# Designing a minibinder against a Pseudomonas TniQ family protein

This site on a TniQ family protein from Pseudomonas mixes nonpolar side chains with charged groups and exposed backbone. A binder has to cover the greasy patches without burying polar atoms that are left with no partner.

Target sequence: MLLQIQPDESLISFVIRTIHINQYSPELSLLDDLSPRSSFDTKQLRKIAGLTGWGGCYGFNRLVHNHTMLAAKHVIKVDQDISYSGPLYASKASRLDMLSSAYCPDCVREDLESQGFSYWRRYTYPKVTVCHKHNTVLLERCHFCERPFSYKGHSLDVMWRGCKGRQLCEAPSTPNLDALALRRVAADRKLTQ

Starting binder, 63 residues: SAYLRRVLSMTDAELFELGKRQLREAPPGVQTPEQRERTQQTQRELNRRYFSRDRHDLARRAA

All structures here are computed, and each verdict on binding comes from those models rather than from measurement.

The binder meets the target mainly through its second and third helices. Each trial makes one or more swaps in the reference, the best design so far.

## 1. L23R and Y50S

With L23R in helix 2 and Y50S in helix 3, predicted binding is improved. The leucine lies against target M1 through Q4, whereas arginine keeps only L2. Serine gives up the tyrosine's packing on target I21 and Y24.

The binder also shifts: its G29 gains a backbone hydrogen bond with target G53, and its F51 reaches target L112 and Q167. This reseating may outweigh the lost packing, though neither swap can be credited alone. Both enter the reference.

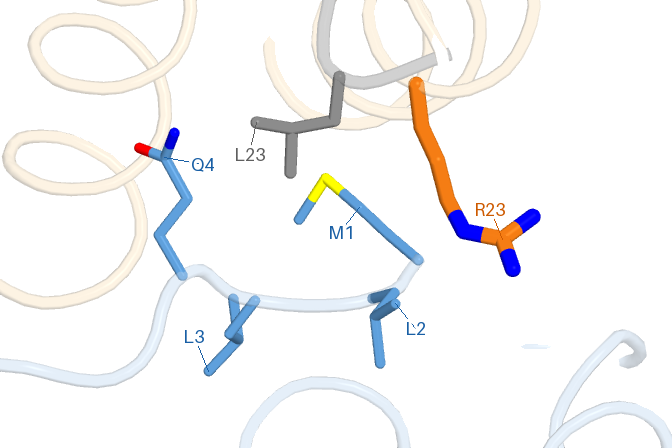
L23R beside target M1, L2, L3 and Q4, with the old side chain gray, the new one orange and target residues blue. Each close-up shows one of several predicted models, with close polar atoms joined by dashes; a bond that most other predictions lack is treated as absent in the text.

## 2. K20W

K20W, in helix 2, comes out behind in the prediction. Lysine forms a salt bridge with target E27, while tryptophan lies against target M1, L2 and L30. The backbone bond from binder G29 also disappears. The added nonpolar contact apparently does not repay these polar losses.

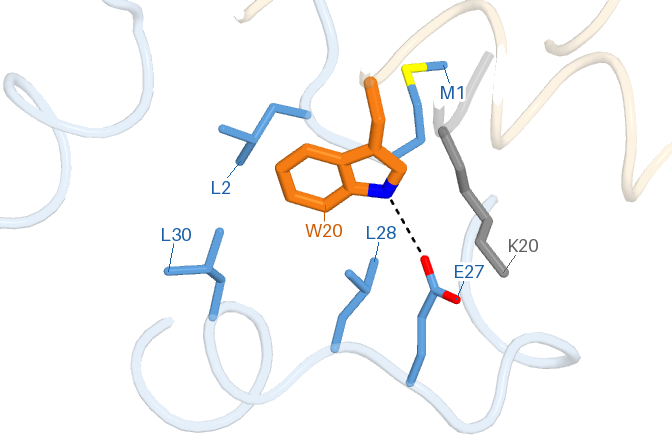
K20W with target M1, L2, E27 and L30.

## 3. F16W

Predicted binding is greatly improved by F16W in helix 2. Phenylalanine touches target M1, N22 and S25; tryptophan keeps M1 and N22 and reaches I21, which binder S50 now touches too. The larger ring probably covers this partly nonpolar patch more fully. W16 is carried forward.

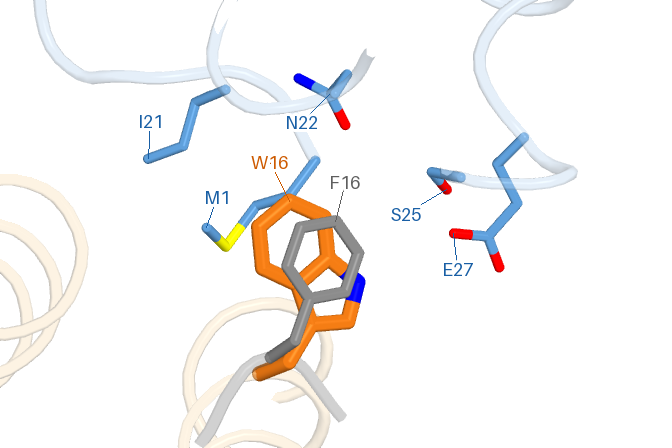
F16W among target M1, I21, N22 and S25.

## 4. F51R and D54L

Together, F51R and D54L in helix 3 fall far behind in the prediction. In the reference, F51 nestles among target L112, F117, W160 and Q167, and D54 hydrogen-bonds to target H20. The variant cannot be placed reliably. Putting a charge in a hydrophobic patch and removing a hydrogen bond could each be responsible.

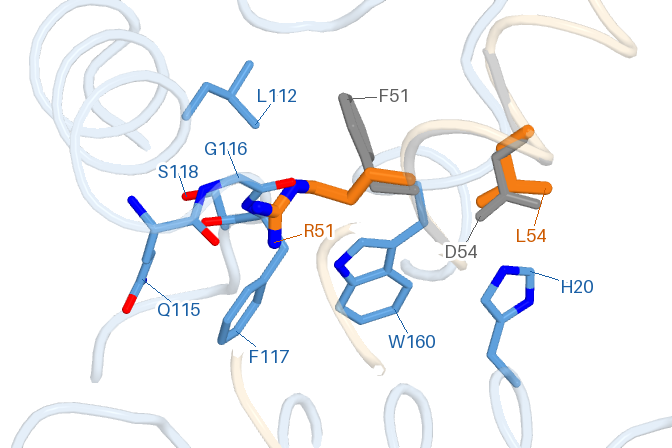
F51R and D54L, with the variant laid onto the earlier design's pose, near target H20, L112, F117 and W160.

## 5. D54E and R55P

D54E with R55P reduces predicted binding. Glutamate keeps the charge but loses the aspartate's hold on target H20 and W160, suggesting that reach matters here. Proline touches target H20 in place of the arginine's Q167, and may also distort helix 3.

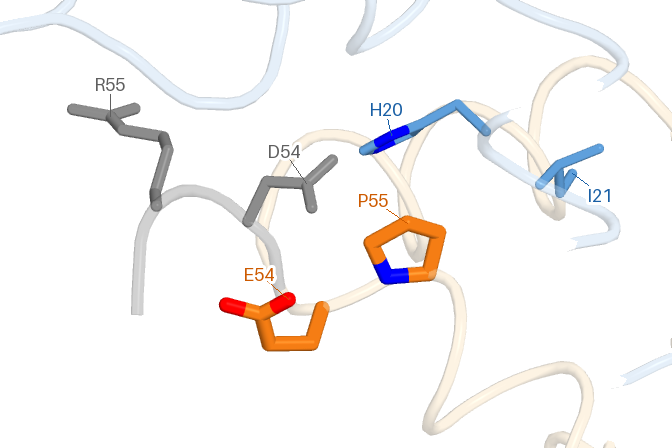
D54E and R55P near target H20 and I21, with the old binder laid onto the new pose.

## 6. G19Y and Q43T

Predicted binding drops sharply with G19Y in helix 2 and Q43T in helix 3, and the model settles on no convincing complex. Binder Q43 normally hydrogen-bonds to the backbone of target L2 and Q4, which threonine is probably too short to do. Tyrosine may also crowd the spot where glycine grazes target M1.

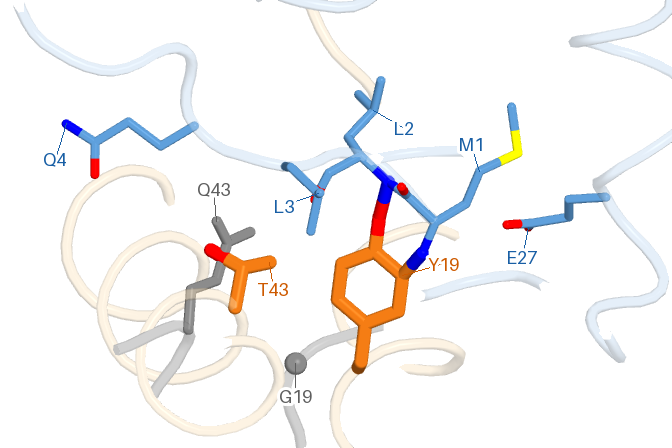
Q43T and G19Y with target M1, L2, L3 and Q4.

## 7. R44Y

R44Y, in helix 3, leaves predicted binding essentially unchanged. Tyrosine keeps the arginine's contacts with target Q115 and F117 and adds a hydrogen bond to target Q6. The position seems to accept a ring, but the extra bond brings no evident gain, and the reference keeps R44.

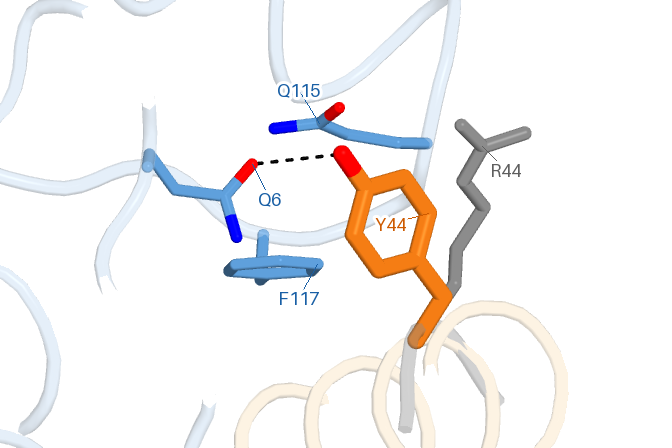
R44Y beside target Q6, Q115 and F117.

## 8. R61L

The R61L variant comes out behind in the prediction. Near the end of helix 3, arginine hydrogen-bonds to the backbone of target R161. Leucine has no side-chain donor and makes no lasting contact, which likely explains the loss.

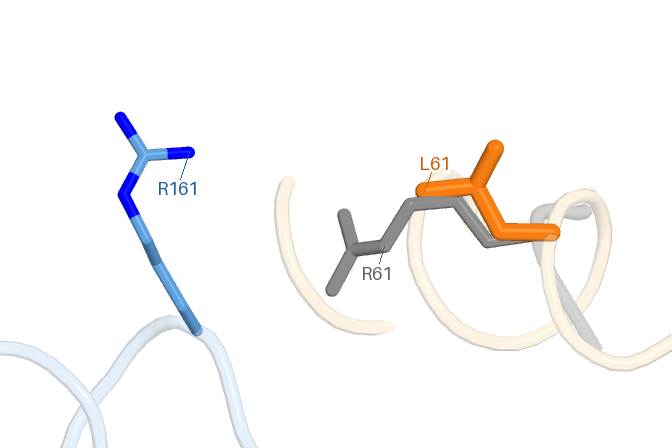
R61L near target R161.

## 9. R36E and L46P

Swapping in R36E and L46P, both in helix 3, greatly reduces predicted binding. R36 only brushes target Q4, while L46 rests on target M1; neither replacement holds a contact. Binder W16 also loses target I21 and N22, so a proline-induced kink may be disturbing the wider interface.

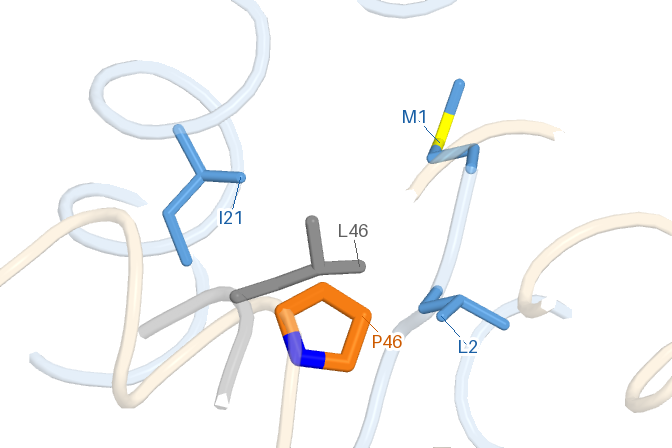
L46P with target M1, L2 and I21.

## 10. W16S and K20R

W16S plus K20R lands far behind in the prediction, without a dependable binding mode. Arginine could in principle still pair with target E27, but serine cannot replace the tryptophan's coverage of target M1, I21 and N22. The missing ring is the likelier cause, though the swaps are not separated.

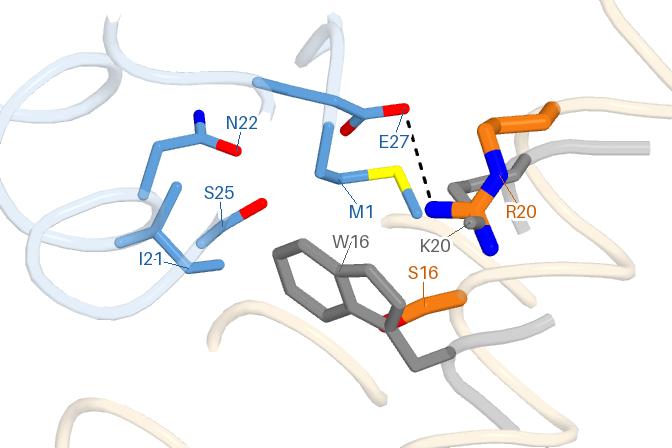
W16S and K20R with target M1, I21, N22 and E27.

## 11. R48L and R55I

With R48L and R55I in helix 3, predicted binding is heavily reduced and the binder's placement becomes uncertain. The arginines lie against target G116 and Q167, respectively. Those modest contacts do not explain so large a loss.

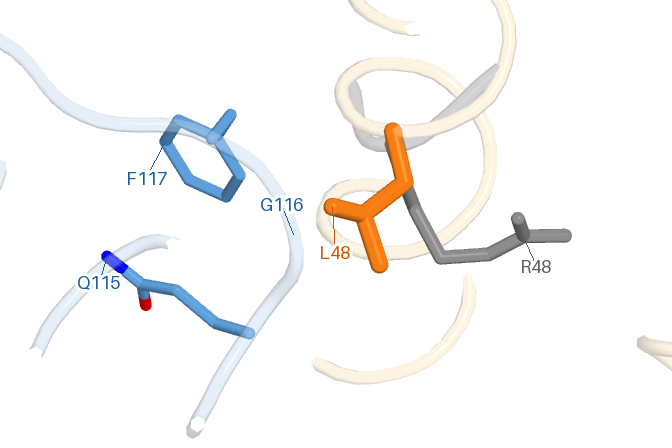
R48L near target Q115, G116 and F117, with the variant laid onto the earlier design's pose.

## 12. W16Q and S50E

The pair W16Q and S50E trails far behind in the prediction, and no reliable complex emerges. Both original residues touch target I21. Removing the ring and bringing a carboxylate toward that nonpolar side chain could each be costly.

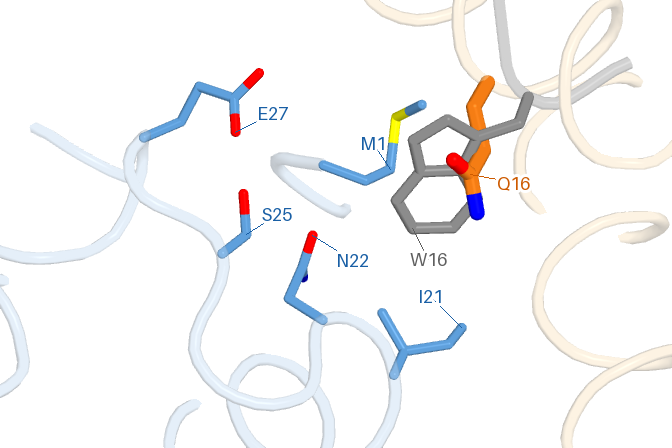
W16Q among target M1, I21, N22 and S25.

## 13. R23Q and D54G

R23Q and D54G reduce predicted binding by a wide margin. In the current reference, R23 hydrogen-bonds to the backbone of target L2, and glutamine preserves that bond. Glycine, however, loses the bond to target H20 and scarcely reaches W160. That points toward position 54, where glycine may also loosen the helix.

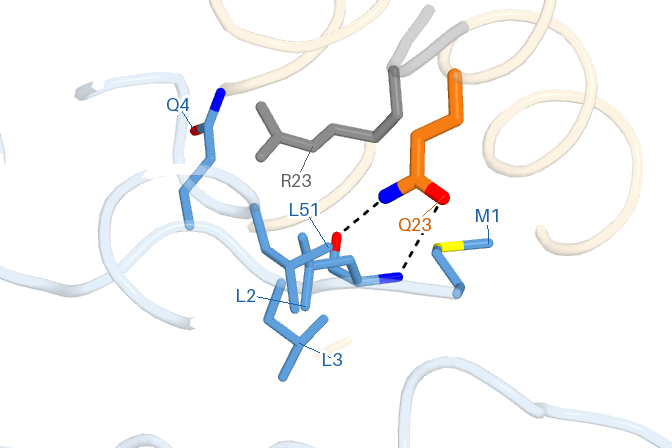
R23Q with target M1, L2, L3 and Q4.

## 14. K20N and D54K

Combining K20N with D54K puts the design far behind in the prediction. Asparagine loses the salt bridge to target E27, and lysine at 54 no longer engages target H20 or W160. Polar anchors on both helices go at once, which plausibly accounts for the drop.

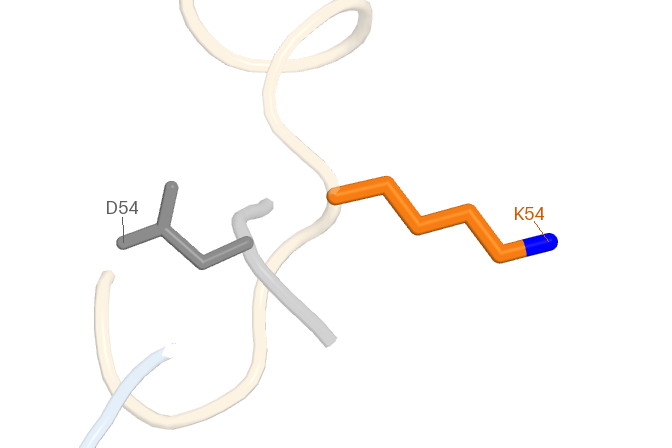
D54K, with the old binder laid onto the new pose and no target residue close enough to draw.

## 15. L46I and F51V

Predicted binding stays about level with L46I and F51V. Isoleucine keeps the leucine's contact with target M1. Valine retains only target F117 of the phenylalanine's partners, while binder R55 gains a hydrogen bond to target Q167, perhaps compensating. A smaller nonpolar residue thus seems tolerable at 51. Neither swap is kept.

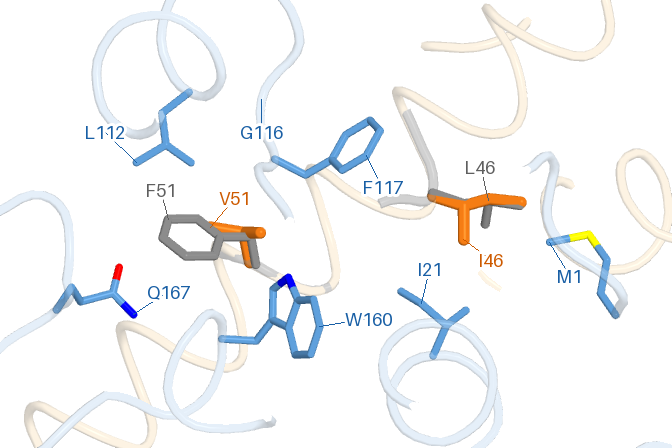
F51V and L46I with target M1, L112, F117 and W160.

## 16. Q31N and N47I

Q31N, in the loop between helices 2 and 3, and N47I, in helix 3, leave predicted binding much reduced. The model finds no trustworthy placement. Q31 only skims target Q4, but N47 hydrogen-bonds to target R17 and touches F117. Isoleucine cannot accept that bond, making it the stronger suspect.

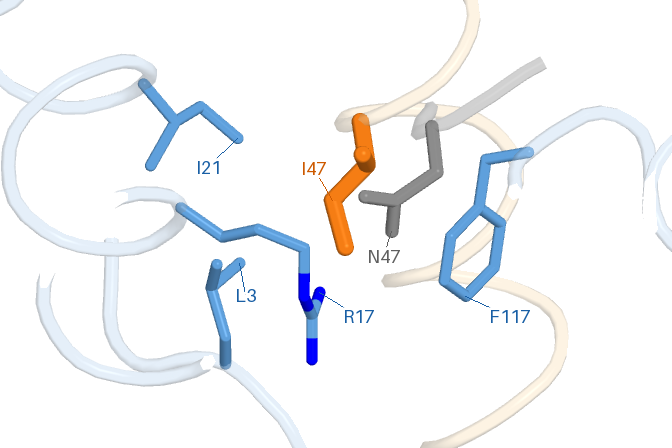
N47I with target L3, R17, I21 and F117.

## 17. A13R and F51E

The variant carrying A13R and F51E comes out far behind in the prediction, with its position on the target unresolved. Binder A13, in helix 2, has no regular target partner. F51E puts a charge among target L112, F117 and W160, and stripping water from that carboxylate is the more probable penalty.

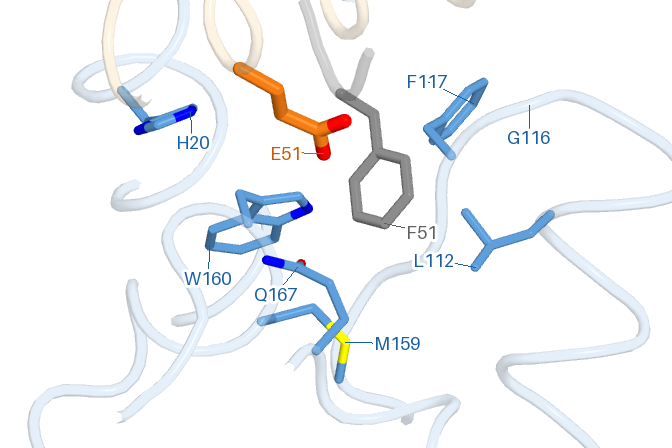
F51E among target L112, F117, W160 and Q167.

## 18. R44F and F51Y

R44F together with F51Y improves predicted binding. Phenylalanine at 44 keeps target Q115 and F117 and adds Q6, while tyrosine at 51 retains target L112, F117, W160 and Q167. Two rings now flank target F117, which may tighten the packing. Tyrosine at 44 made little difference, but neither of the present swaps is tested alone. Both are kept.

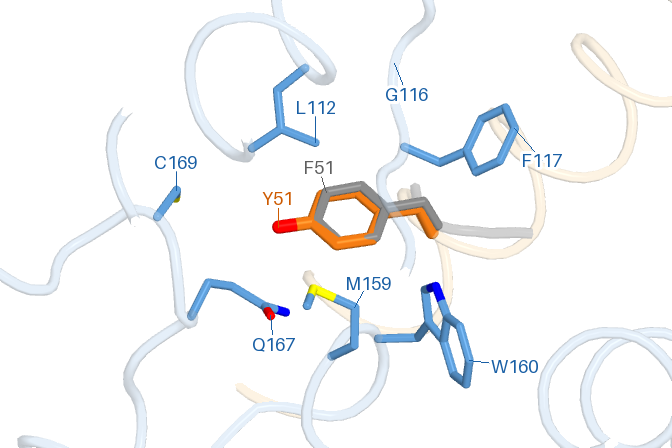
F51Y among target L112, F117, W160 and Q167.

## What the predictions favor

The best design carries F16W, L23R, R44F, Y50S and F51Y. It comes out far ahead of the start in the prediction, with a confidently modelled interface.

Final sequence: SAYLRRVLSMTDAELWELGKRQRREAPPGVQTPEQRERTQQTQFELNRRSYSRDRHDLARRAA

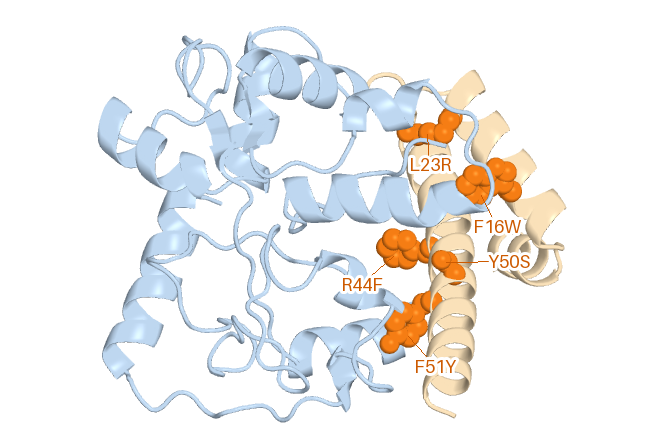
The whole final complex, with the target pale blue, the binder pale orange and the side chains that differ from the start as orange spheres.

The predictions favor a large aromatic at binder position 16, covering target M1 and I21; tryptophan there is the clearest single gain. Position 51 suits an uncharged, largely nonpolar side chain against the patch around target F117 and W160, and the best design pairs tyrosine there with phenylalanine at 44. R23 and S50 are favored as a pair.

Around this packing, the models favor polar side chains of the right reach: K20 for target E27, Q43 for the backbone of target L2 and Q4, N47 for target R17, and D54 for target H20. R61 also appears worth keeping. The evidence for Q43, N47 and D54 comes only from paired swaps.

The same caution applies to most things to avoid: charge at 51, small or polar replacements for W16, and proline within helix 3. Trading a polar partner for extra hydrophobicity, as at 20 and 61, is also predicted to weaken binding.